# Shaping an antibody against a YolD-like protein

A tryptophan sits in a loop of the YolD-like protein from Oceanobacillus, with acidic residues nearby and a helix offering a tyrosine, a histidine and a lysine. This is our site, and our binder is an antibody Fv.

The target: MQKPVLDLDQLEYNGSMIYDAHKQRREVRIKYFDNEFKEITCSIIKPMSVWDMDIKCSNSEGEIEMPFNWVVQVESV

The starting design: VH: QITLKESGPTLVKPTQTLTLTCTFSGFSLSTSPTTVSWIRQPPGKALEWLALISAKDVKRNNPSLKSRLTVTKDTSKNQVVLTMTNMDPVDTATYYCARVGDIYGIDYWGQGTLVTVSS VL: DIQMTQSPSSLSTSVGDRVTITCRASQGIISYLAWYQQKPGKAPKLLIYEADTLESGVASRFSGSGSGTDFTFTISSLQPEDVATYFCQQSSERQMTFGQGTKLEIK

Co-folded model of the target and the binder:
């Protein structure tokens, strides 16, 4: 499967959406690429690690941590 | 309670290498990985960030100090170690180790150790 | 590198007064801005993180606001025990940077 290449505007938008959802304690739907496209609806616990460049989120099934560069799209729920 | 304690020499001669150890109590680096930072404060002056090691073992050094700094973590001893080479009198400062929280505030500081560099 | 410019460098005011201290980042940061209190001979104490979130156990007279490049720290009603140096700190992907500090005194 081919990983999408995101332009700078999409990367900045994704980061802003994640941070805003964290601050407002809103759930988001994250579409990400991990050898294939996957999707999760979650709350953002850690919006982006400034040194590891990852995010941490959770839902009823547990916590997931992923590199920010896996994130393709972030949508409001 | 969570505490951090810096240990090492308090007097160092110019050109010598400083080694400081930060020991965590009440918190396990192996079961709860976290970001640990070293920060110094010359007497009466501003705080200066030195180096950190992240929860995932990513290392960052202050670029103005370049390769003088090495940070290592020994989770089995619950310790983080700073090594700083080629010490100079301008490096006289109180040295702190500190835990950086998930939202990047420094929530726990060691008490600090004054390191004096003089002949 | 991100520079943090803090003002004023010192401030002398009266018990009960409102105190305002500002930090400006040389480029935008993602609100990973913290405020600290440091008394002489002591390690800094975290008061506020993420620009506006009060650390547990910190008095409610302390507050923070701002985003992007401009951040403000406020003491709503100065108390005698608030005599200290206050400073901001940002975290970024490459480094941490501290403001130079504001020495607060009661006249």
């Amino acid at each position: 499967m081919q990983k999408p290449v995101l332009d700078l505007d999409q990367l900045e938008y994704n980061g802003s959406m994640i941070y805003d959802a964290h601050k407002q304690r809103r759930e988001v739907r994250i579409k990400y690429f991990d050898n294939e496209f996957k999707e999760i609806t979650c709350s953002i616990i850690k919006p982006m690690s400034v040194w590891d460049m990852d995010i941490k989120c959770s839902n009823s099934e547990g916590e997931i941590e992923m590199p920010f560069n896996w994130v393709v799209q972030v949508e409001s729920v | 309670q969570i505490t951090l304690k810096e240990s090492g020499p308090t007097l160092v001669k110019p050109t010598q290498t400083l080694t400081l150890t930060c020991t965590f109590s009440g918190f396990s680096l192996s079961t709860s990985p976290t970001t640990v930072s070293w920060i110094r404060q010359p007497p009466g002056k501003a705080l200066e960030w030195l180096a950190l090691i992240s929860a995932k073992d990513v290392k960052r050094n202050n670029p103005s100090l370049k390769s003088r700094l090495t940070v290592t973590k020994d989770t089995s001893k619950n310790q983080v170690v700073l090594t700083m080479t080629n010490m100079d009198p301008v490096d006289t400062a109180t040295y702190y180790c500190a835990r950086v929280g998930d939202i990047y505030g420094i929530d726990y500081w060691g008490q600090g150790t004054l390191v004096t560099v003089s002949s | 590198d991100i520079q943090m410019t803090q003002s004023p460098s010192s401030l002398s005011t009266s018990v009960g007064d409102r105190v305002t201290i500002t930090c400006r980042a040389s480029q935008g940061i993602i609100s990973y801005l913290a405020w600290y209190q440091q008394k002489p001979g002591k390690a800094p104490k975290l008061l506020i993180y993420e620009a506006d979130t009060l650390e547990s156990g910190v008095a409610s007279r302390f507050s923070g606001s701002g985003s992007g490049t401009d951040f403000t720290f406020t003491i709503s009603s100065l108390q005698p025990e608030d005599v200290a140096t206050y400073f901001c700190q940002q975290s970024s992907e490459r480094q941490m940077t501290f403001g130079q500090g504001t020495k607060l005194e009661i006249k």

Every structure and outcome here is predicted, and none is measured. H: and L: mark the heavy and light chains, each numbered sequentially, while target residues have no prefix. Each step mutates the working design, the best one so far.

## Step 1: H:V58N/H:V100I/L:R94I

We begin around W51. H:V100 rests against it, H:V58 grazes it and D52, and L:R94 has no lasting contact.

Predicted affinity rises, and this becomes the working design. In CDR-H2, H:N58 hydrogen-bonds to D52 and the W51 backbone, which H:R60 now also reaches. H:I100 stays against W51, and L:I94 meets V50 and W51. Pairing the loop's polar groups while covering its greasy ones probably helps, though we cannot credit any one mutation.

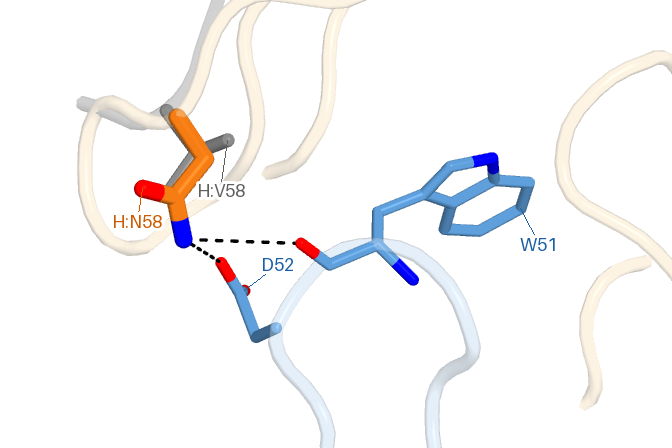
H:V58N beside W51 and D52, with the old side chain gray, the new one orange and target residues blue. Dashes in these pictures mark polar contacts in a single prediction; a bond that most other predictions lack is treated as absent in the text.

## Step 2: H:T35I/H:K56Y/L:M96Y

H:K56 lies against D52 and forms salt bridges with D54 and E65. H:T35 contacts W51, and L:M96 brushes it.

Predicted affinity falls sharply, so we keep the working design. No reliable complex emerges. Losing a positive charge beside the acidic patch may hurt, as may crowding W51.

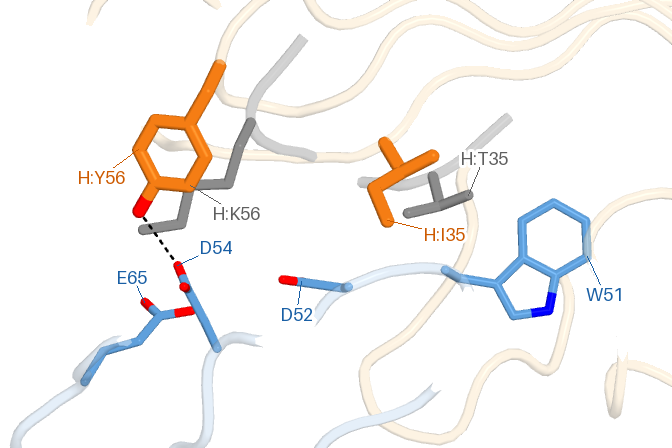
H:K56Y and H:T35I with W51, D52, D54 and E65.

## Step 3: H:S54H/H:R60I/L:Y32K

H:S54 hydrogen-bonds to D52 and H:R60 to the W51 backbone, while L:Y32 leans on Y19.

Here predicted affinity falls, and we set the variant aside. H:H54 and L:K32 keep their partners, but H:I60 disengages and H:N58 loses both hydrogen bonds. The thinner polar network is a likely cause.

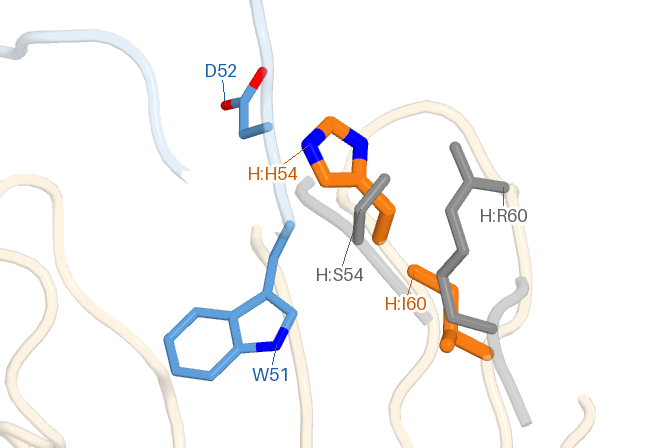
H:S54H and H:R60I near W51 and D52.

## Step 4: H:I103P/L:I30L/L:S31G

Now look toward the helix. In CDR-L1, L:I30 contacts Y19 and L:S31 skims it; in CDR-H3, H:I103 grazes H22 and I45.

We carry all three forward, because predicted affinity rises. L:L30 spans S16 and Y19, the L:G31 backbone hydrogen-bonds to Y19, and L:Y32 gains a bond to the M48 backbone. H:P103 only brushes H22. Glycine may let its loop settle closer, and proline may stiffen CDR-H3.

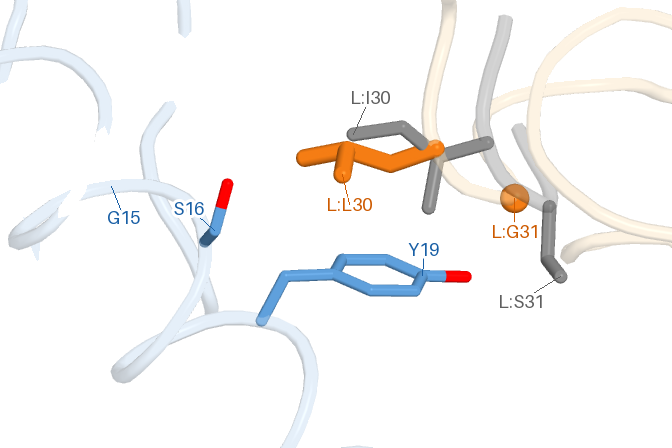
L:I30L and L:S31G with G15, S16 and Y19.

## Step 5: H:Y104S/L:Y32M/L:E50T

H:Y104 lies along K46 through S49 and bonds to the P47 backbone. L:Y32 touches Y19, P47 and M48, and L:E50 hydrogen-bonds to H22 and, through its backbone, K23.

A steep fall in predicted affinity rules this out. H:S104 loses contact, L:M32 keeps only Y19, and L:T50 meets Y19 but gives up the H22 bond. Removing both tyrosines probably leaves the target loop poorly supported.

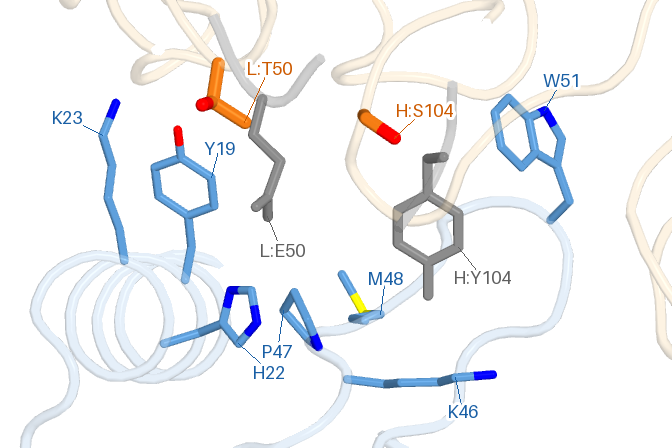
H:Y104S and L:E50T with Y19, H22, K23 and P47.

## Step 6: H:K56R/H:D102Q/L:I94L

H:K56 pairs with D54 and E65, and H:D102 with K46. L:I94 holds W51 by both side chain and backbone.

Conservative as these mutations are, predicted affinity falls far and we discard them. Without a trustworthy complex, we can only suspect the neutralized aspartate or the altered shapes.

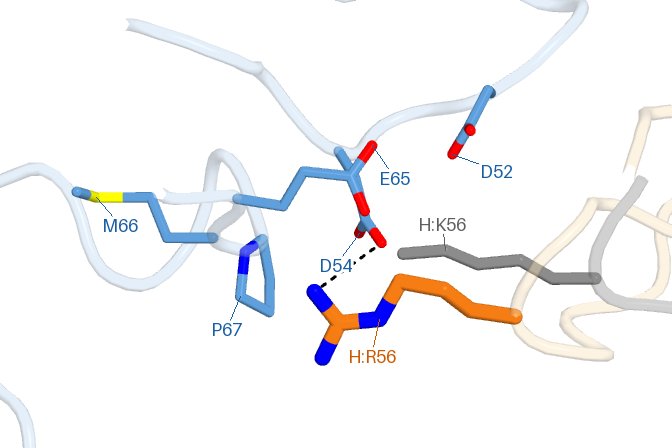
H:K56R near D52, D54 and E65.

## Step 7: H:D102Y/H:Y104F/L:D52S

H:D102 and L:D52 form salt bridges with K46 and K23 respectively, and H:Y104 lines the target loop.

The working design stays, as predicted affinity falls heavily. The variant cannot be placed with confidence. Removing two acids that face lysines is one plausible cost.

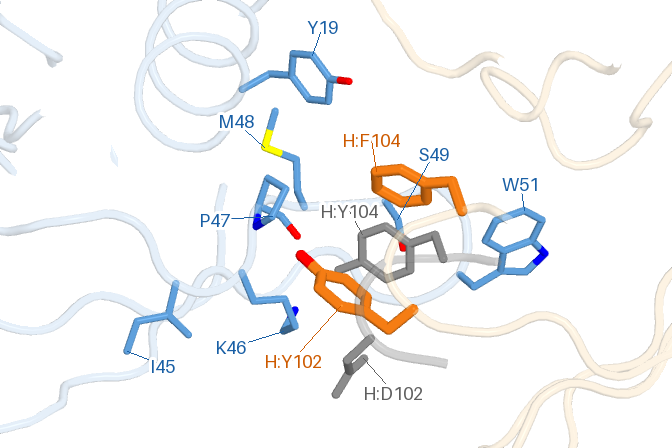
H:Y104F and H:D102Y with K46, P47, M48 and S49.

## Step 8: H:D102M/L:E93K/L:I94L

H:D102 pairs with K46. In CDR-L3, L:E93 skims V50 and W51, and L:I94 holds W51.

Predicted affinity falls steeply, and nothing is kept. H:M102 disengages, L:K93 and L:L94 merely graze V50, and H:S54 and H:N58 lose their bonds to D52. Such scattered losses suggest a shifted interface.

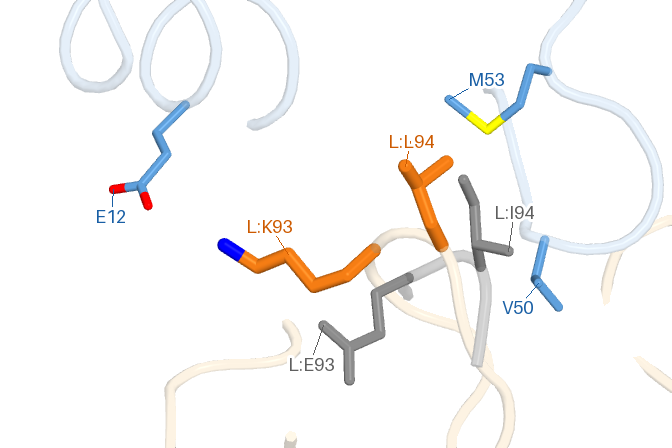
L:I94L and L:E93K with E12, V50 and M53, the old binder laid onto the new pose.

## Step 9: H:Y104T/L:G31F/L:S91I

H:Y104 covers K46 through S49, the L:G31 backbone bonds to Y19, and L:S91 touches W51.

This set is dropped after a large fall in predicted affinity. L:I91 still meets W51, but H:T104 has no steady partner, and L:F31 trades the Y19 bond for packing against H22 and K23. The new packing apparently cannot repay the losses.

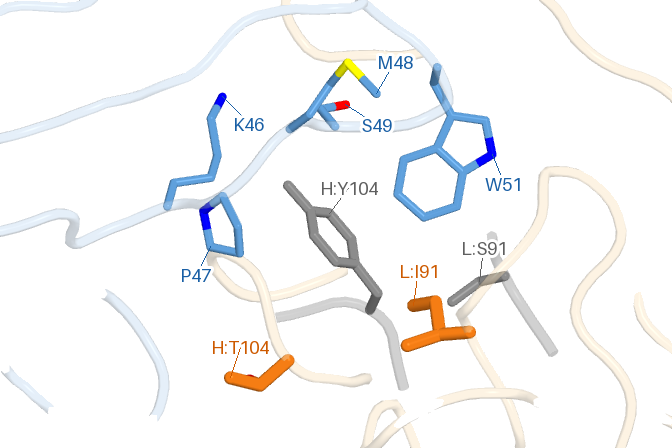
H:Y104T and L:S91I with K46 through S49 and W51.

## Step 10: H:Y104H/L:L30Y/L:E50Y

H:Y104 lines the loop, L:L30 covers S16 and Y19, and L:E50 bonds to H22 and K23.

Predicted affinity falls far below that of the working design, which stands. H:H104 bonds to the M48 backbone without the tyrosine's broad packing, and L:Y30 only brushes E12. L:Y50 settles against Y19 and H22, while L:G31 loses its bond. Two added rings may be too bulky for this helix.

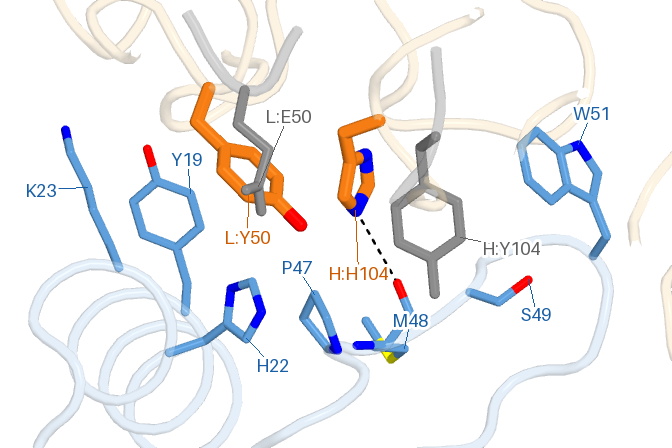
H:Y104H and L:E50Y with Y19, H22, K23 and M48.

## Step 11: L:L30I/L:T53N/L:S92T

L:L30 rests on S16 and Y19, L:T53 hydrogen-bonds to K23, and L:S92 grazes V50.

Small changes bring a large fall in predicted affinity, and we leave them behind. L:I30 loses S16, L:N53 only skims K23, and L:T92 remains peripheral. Farther off, H:K56 loses E65 while H:Y104 rearranges its bonds. The contacts do not readily explain so large an effect.

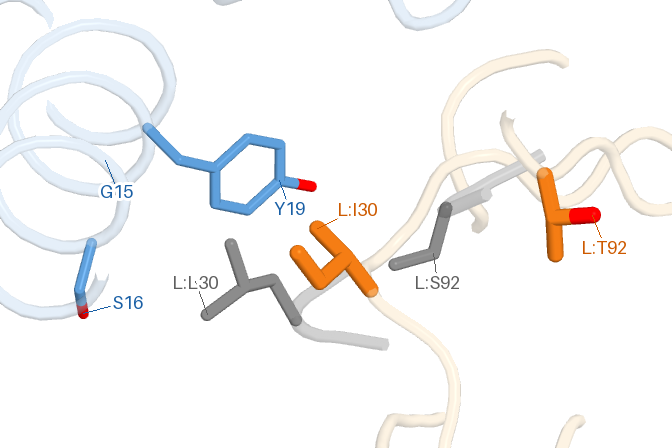
L:L30I and L:S92T with G15, S16 and Y19.

## Step 12: H:N58I/H:Y104S/L:Y32F

All three residues hydrogen-bond to the target's backbone: H:N58 at W51, H:Y104 at P47 and L:Y32 at M48. H:N58 also bonds to D52.

Predicted affinity falls sharply, so none survives. H:I58 and H:S104 lose contact, and L:F32 retains only Y19. The loop's backbone seems to need polar partners that can reach it.

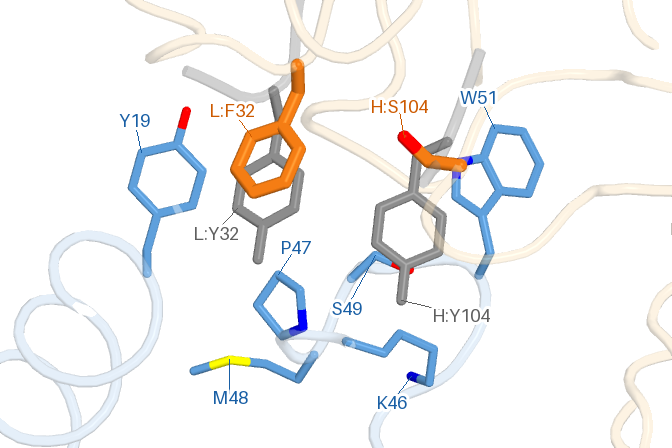
H:Y104S and L:Y32F with Y19, P47 and M48.

## Step 13: H:R60K/L:E50R/L:I94L

H:R60 and L:I94 each press against W51 and hydrogen-bond to it, while L:E50 engages H22 and K23.

The result is a deep fall in predicted affinity, leaving the working design unchanged. No dependable pose is found, but arginine near K23 could be repelled. Every set containing L:I94L has fared badly, although it never appears alone.

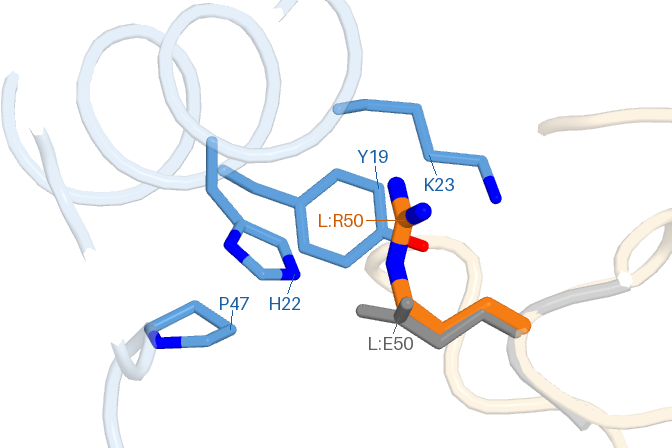
L:E50R with Y19, H22, K23 and P47, the variant laid onto the earlier design's pose.

## Step 14: H:S54Y/L:G31W/L:S91I

Three small residues grow. H:S54 bonds to D52, L:G31 bonds to Y19, and L:S91 touches W51.

We reject the set, since predicted affinity falls a long way. Crowding is a reasonable guess, with no credible complex to confirm it.

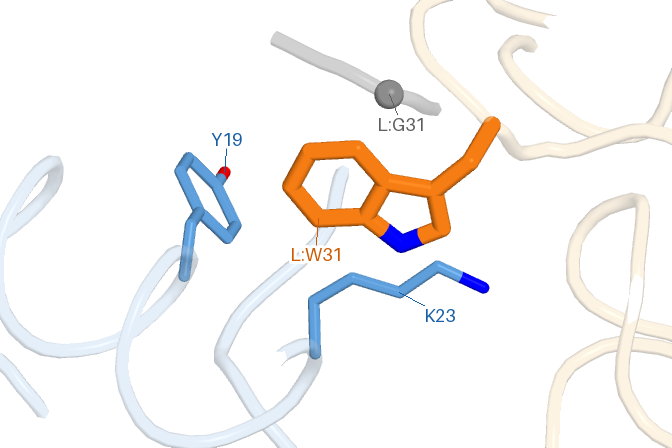
L:G31W beside Y19 and K23.

## Step 15: H:D102Y/L:Y32V/L:E93Q

H:D102 pairs with K46, L:Y32 bridges Y19 and the loop, and L:E93 brushes V50 and W51.

Predicted affinity falls steeply, and the working design holds. The pose is uncertain, though valine presumably cannot span helix and loop, and tyrosine cannot replace a salt bridge.

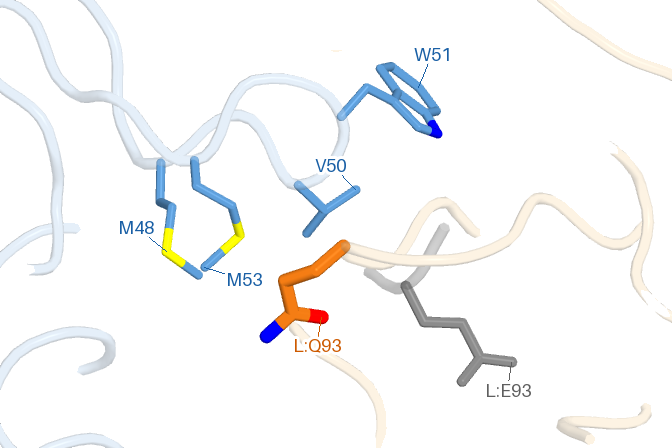
L:E93Q with M48, V50, W51 and M53, the variant laid onto the earlier design's pose.

## Step 16: H:T35S/H:G101D/L:E93S

H:T35 grazes W51, L:E93 skims V50 and W51, and H:G101 has no steady contact.

Predicted affinity rises, and we adopt all three. H:S35 and H:D101 make no lasting contact, and L:S93 stays marginal. Next door, however, H:D102 now bonds to S49 and rests against W51, despite approaching the like-charged D52. H:Y104 and L:T53 each lose a hydrogen bond. The contacts leave the gain unexplained, though CDR-H3 may be reshaped.

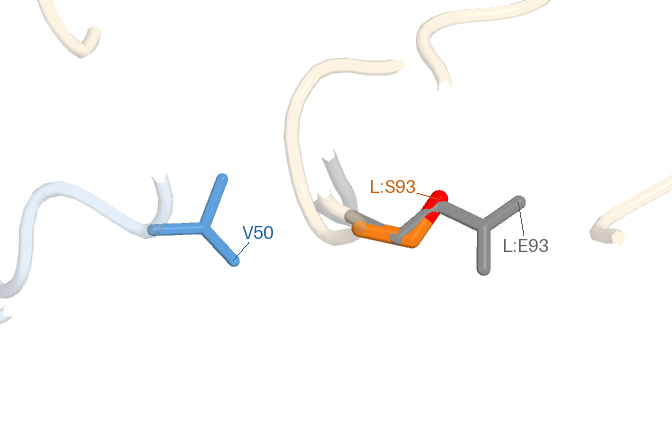
L:E93S beside V50.

## Step 17: H:D102S/H:Y104S/L:G31S

H:D102 now engages S49 and W51, H:Y104 rests on P47, and L:G31 bonds to Y19.

With three serines, predicted affinity falls sharply, and we decline them. L:S31 preserves its backbone bond, but H:S102 hardly reaches W51 and H:S104 disengages. The shortened CDR-H3 side chains are the likelier cause.

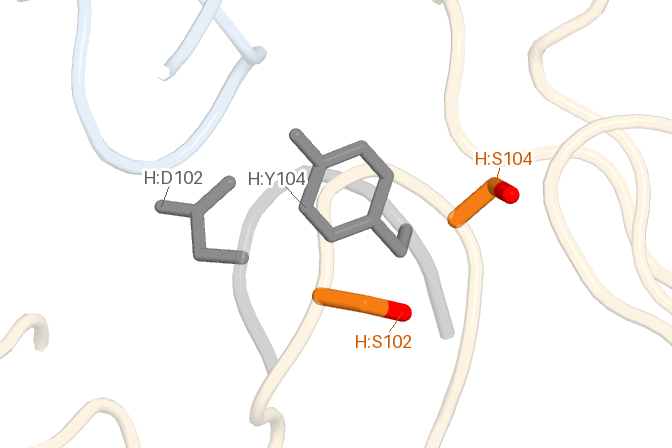
H:D102S and H:Y104S, the old binder laid onto the new pose, with no target residue close enough to draw.

## What this target wants

The best design combines steps 1, 4 and 16. Its modelled interface is confident, and its predicted affinity is far above the start.

The final design: VH: QITLKESGPTLVKPTQTLTLTCTFSGFSLSTSPTSVSWIRQPPGKALEWLALISAKDNKRNNPSLKSRLTVTKDTSKNQVVLTMTNMDPVDTATYYCARIDDPYGIDYWGQGTLVTVSS VL: DIQMTQSPSSLSTSVGDRVTITCRASQGILGYLAWYQQKPGKAPKLLIYEADTLESGVASRFSGSGSGTDFTFTISSLQPEDVATYFCQQSSSIQMTFGQGTKLEIK

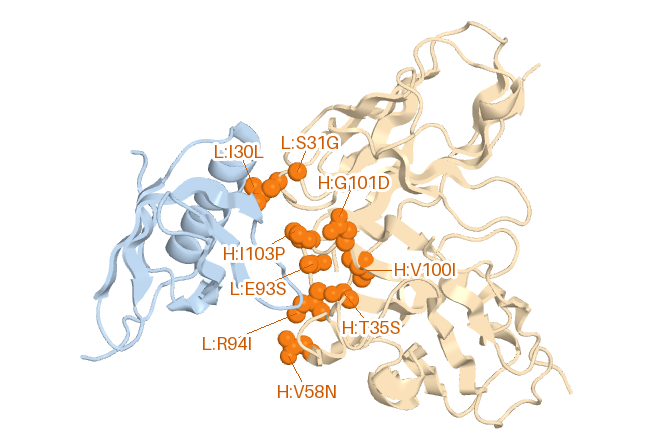
The final complex, with the target pale blue, the binder pale orange and side chains that differ from the start as orange spheres.

So we return to W51. The predictions favor surrounding its ring with aliphatic side chains, here H:L52, H:I100, L:I94 and L:M96, beside a small L:S91, while H:R60 bonds to its backbone. For the acidic patch, they favor compact hydrogen-bonding residues at H:S54 and H:N58 facing D52, and positive H:K56 facing D54 and E65.

Along the rest of the loop, they favor H:P103 and H:Y104 against P47, H:D102 at S49, and L:Y32 linking the loop to Y19. At the helix, the preferred arrangement is hydrophobic L:L30, tiny L:G31, and acidic L:E50 and L:D52 toward H22 and K23.

They disfavor sets that replace either tyrosine, strip those charges, swap L:I94 for leucine, or put large rings at H:54 or L:31. Because the mutations always come in threes, treat each single-position preference as an inference.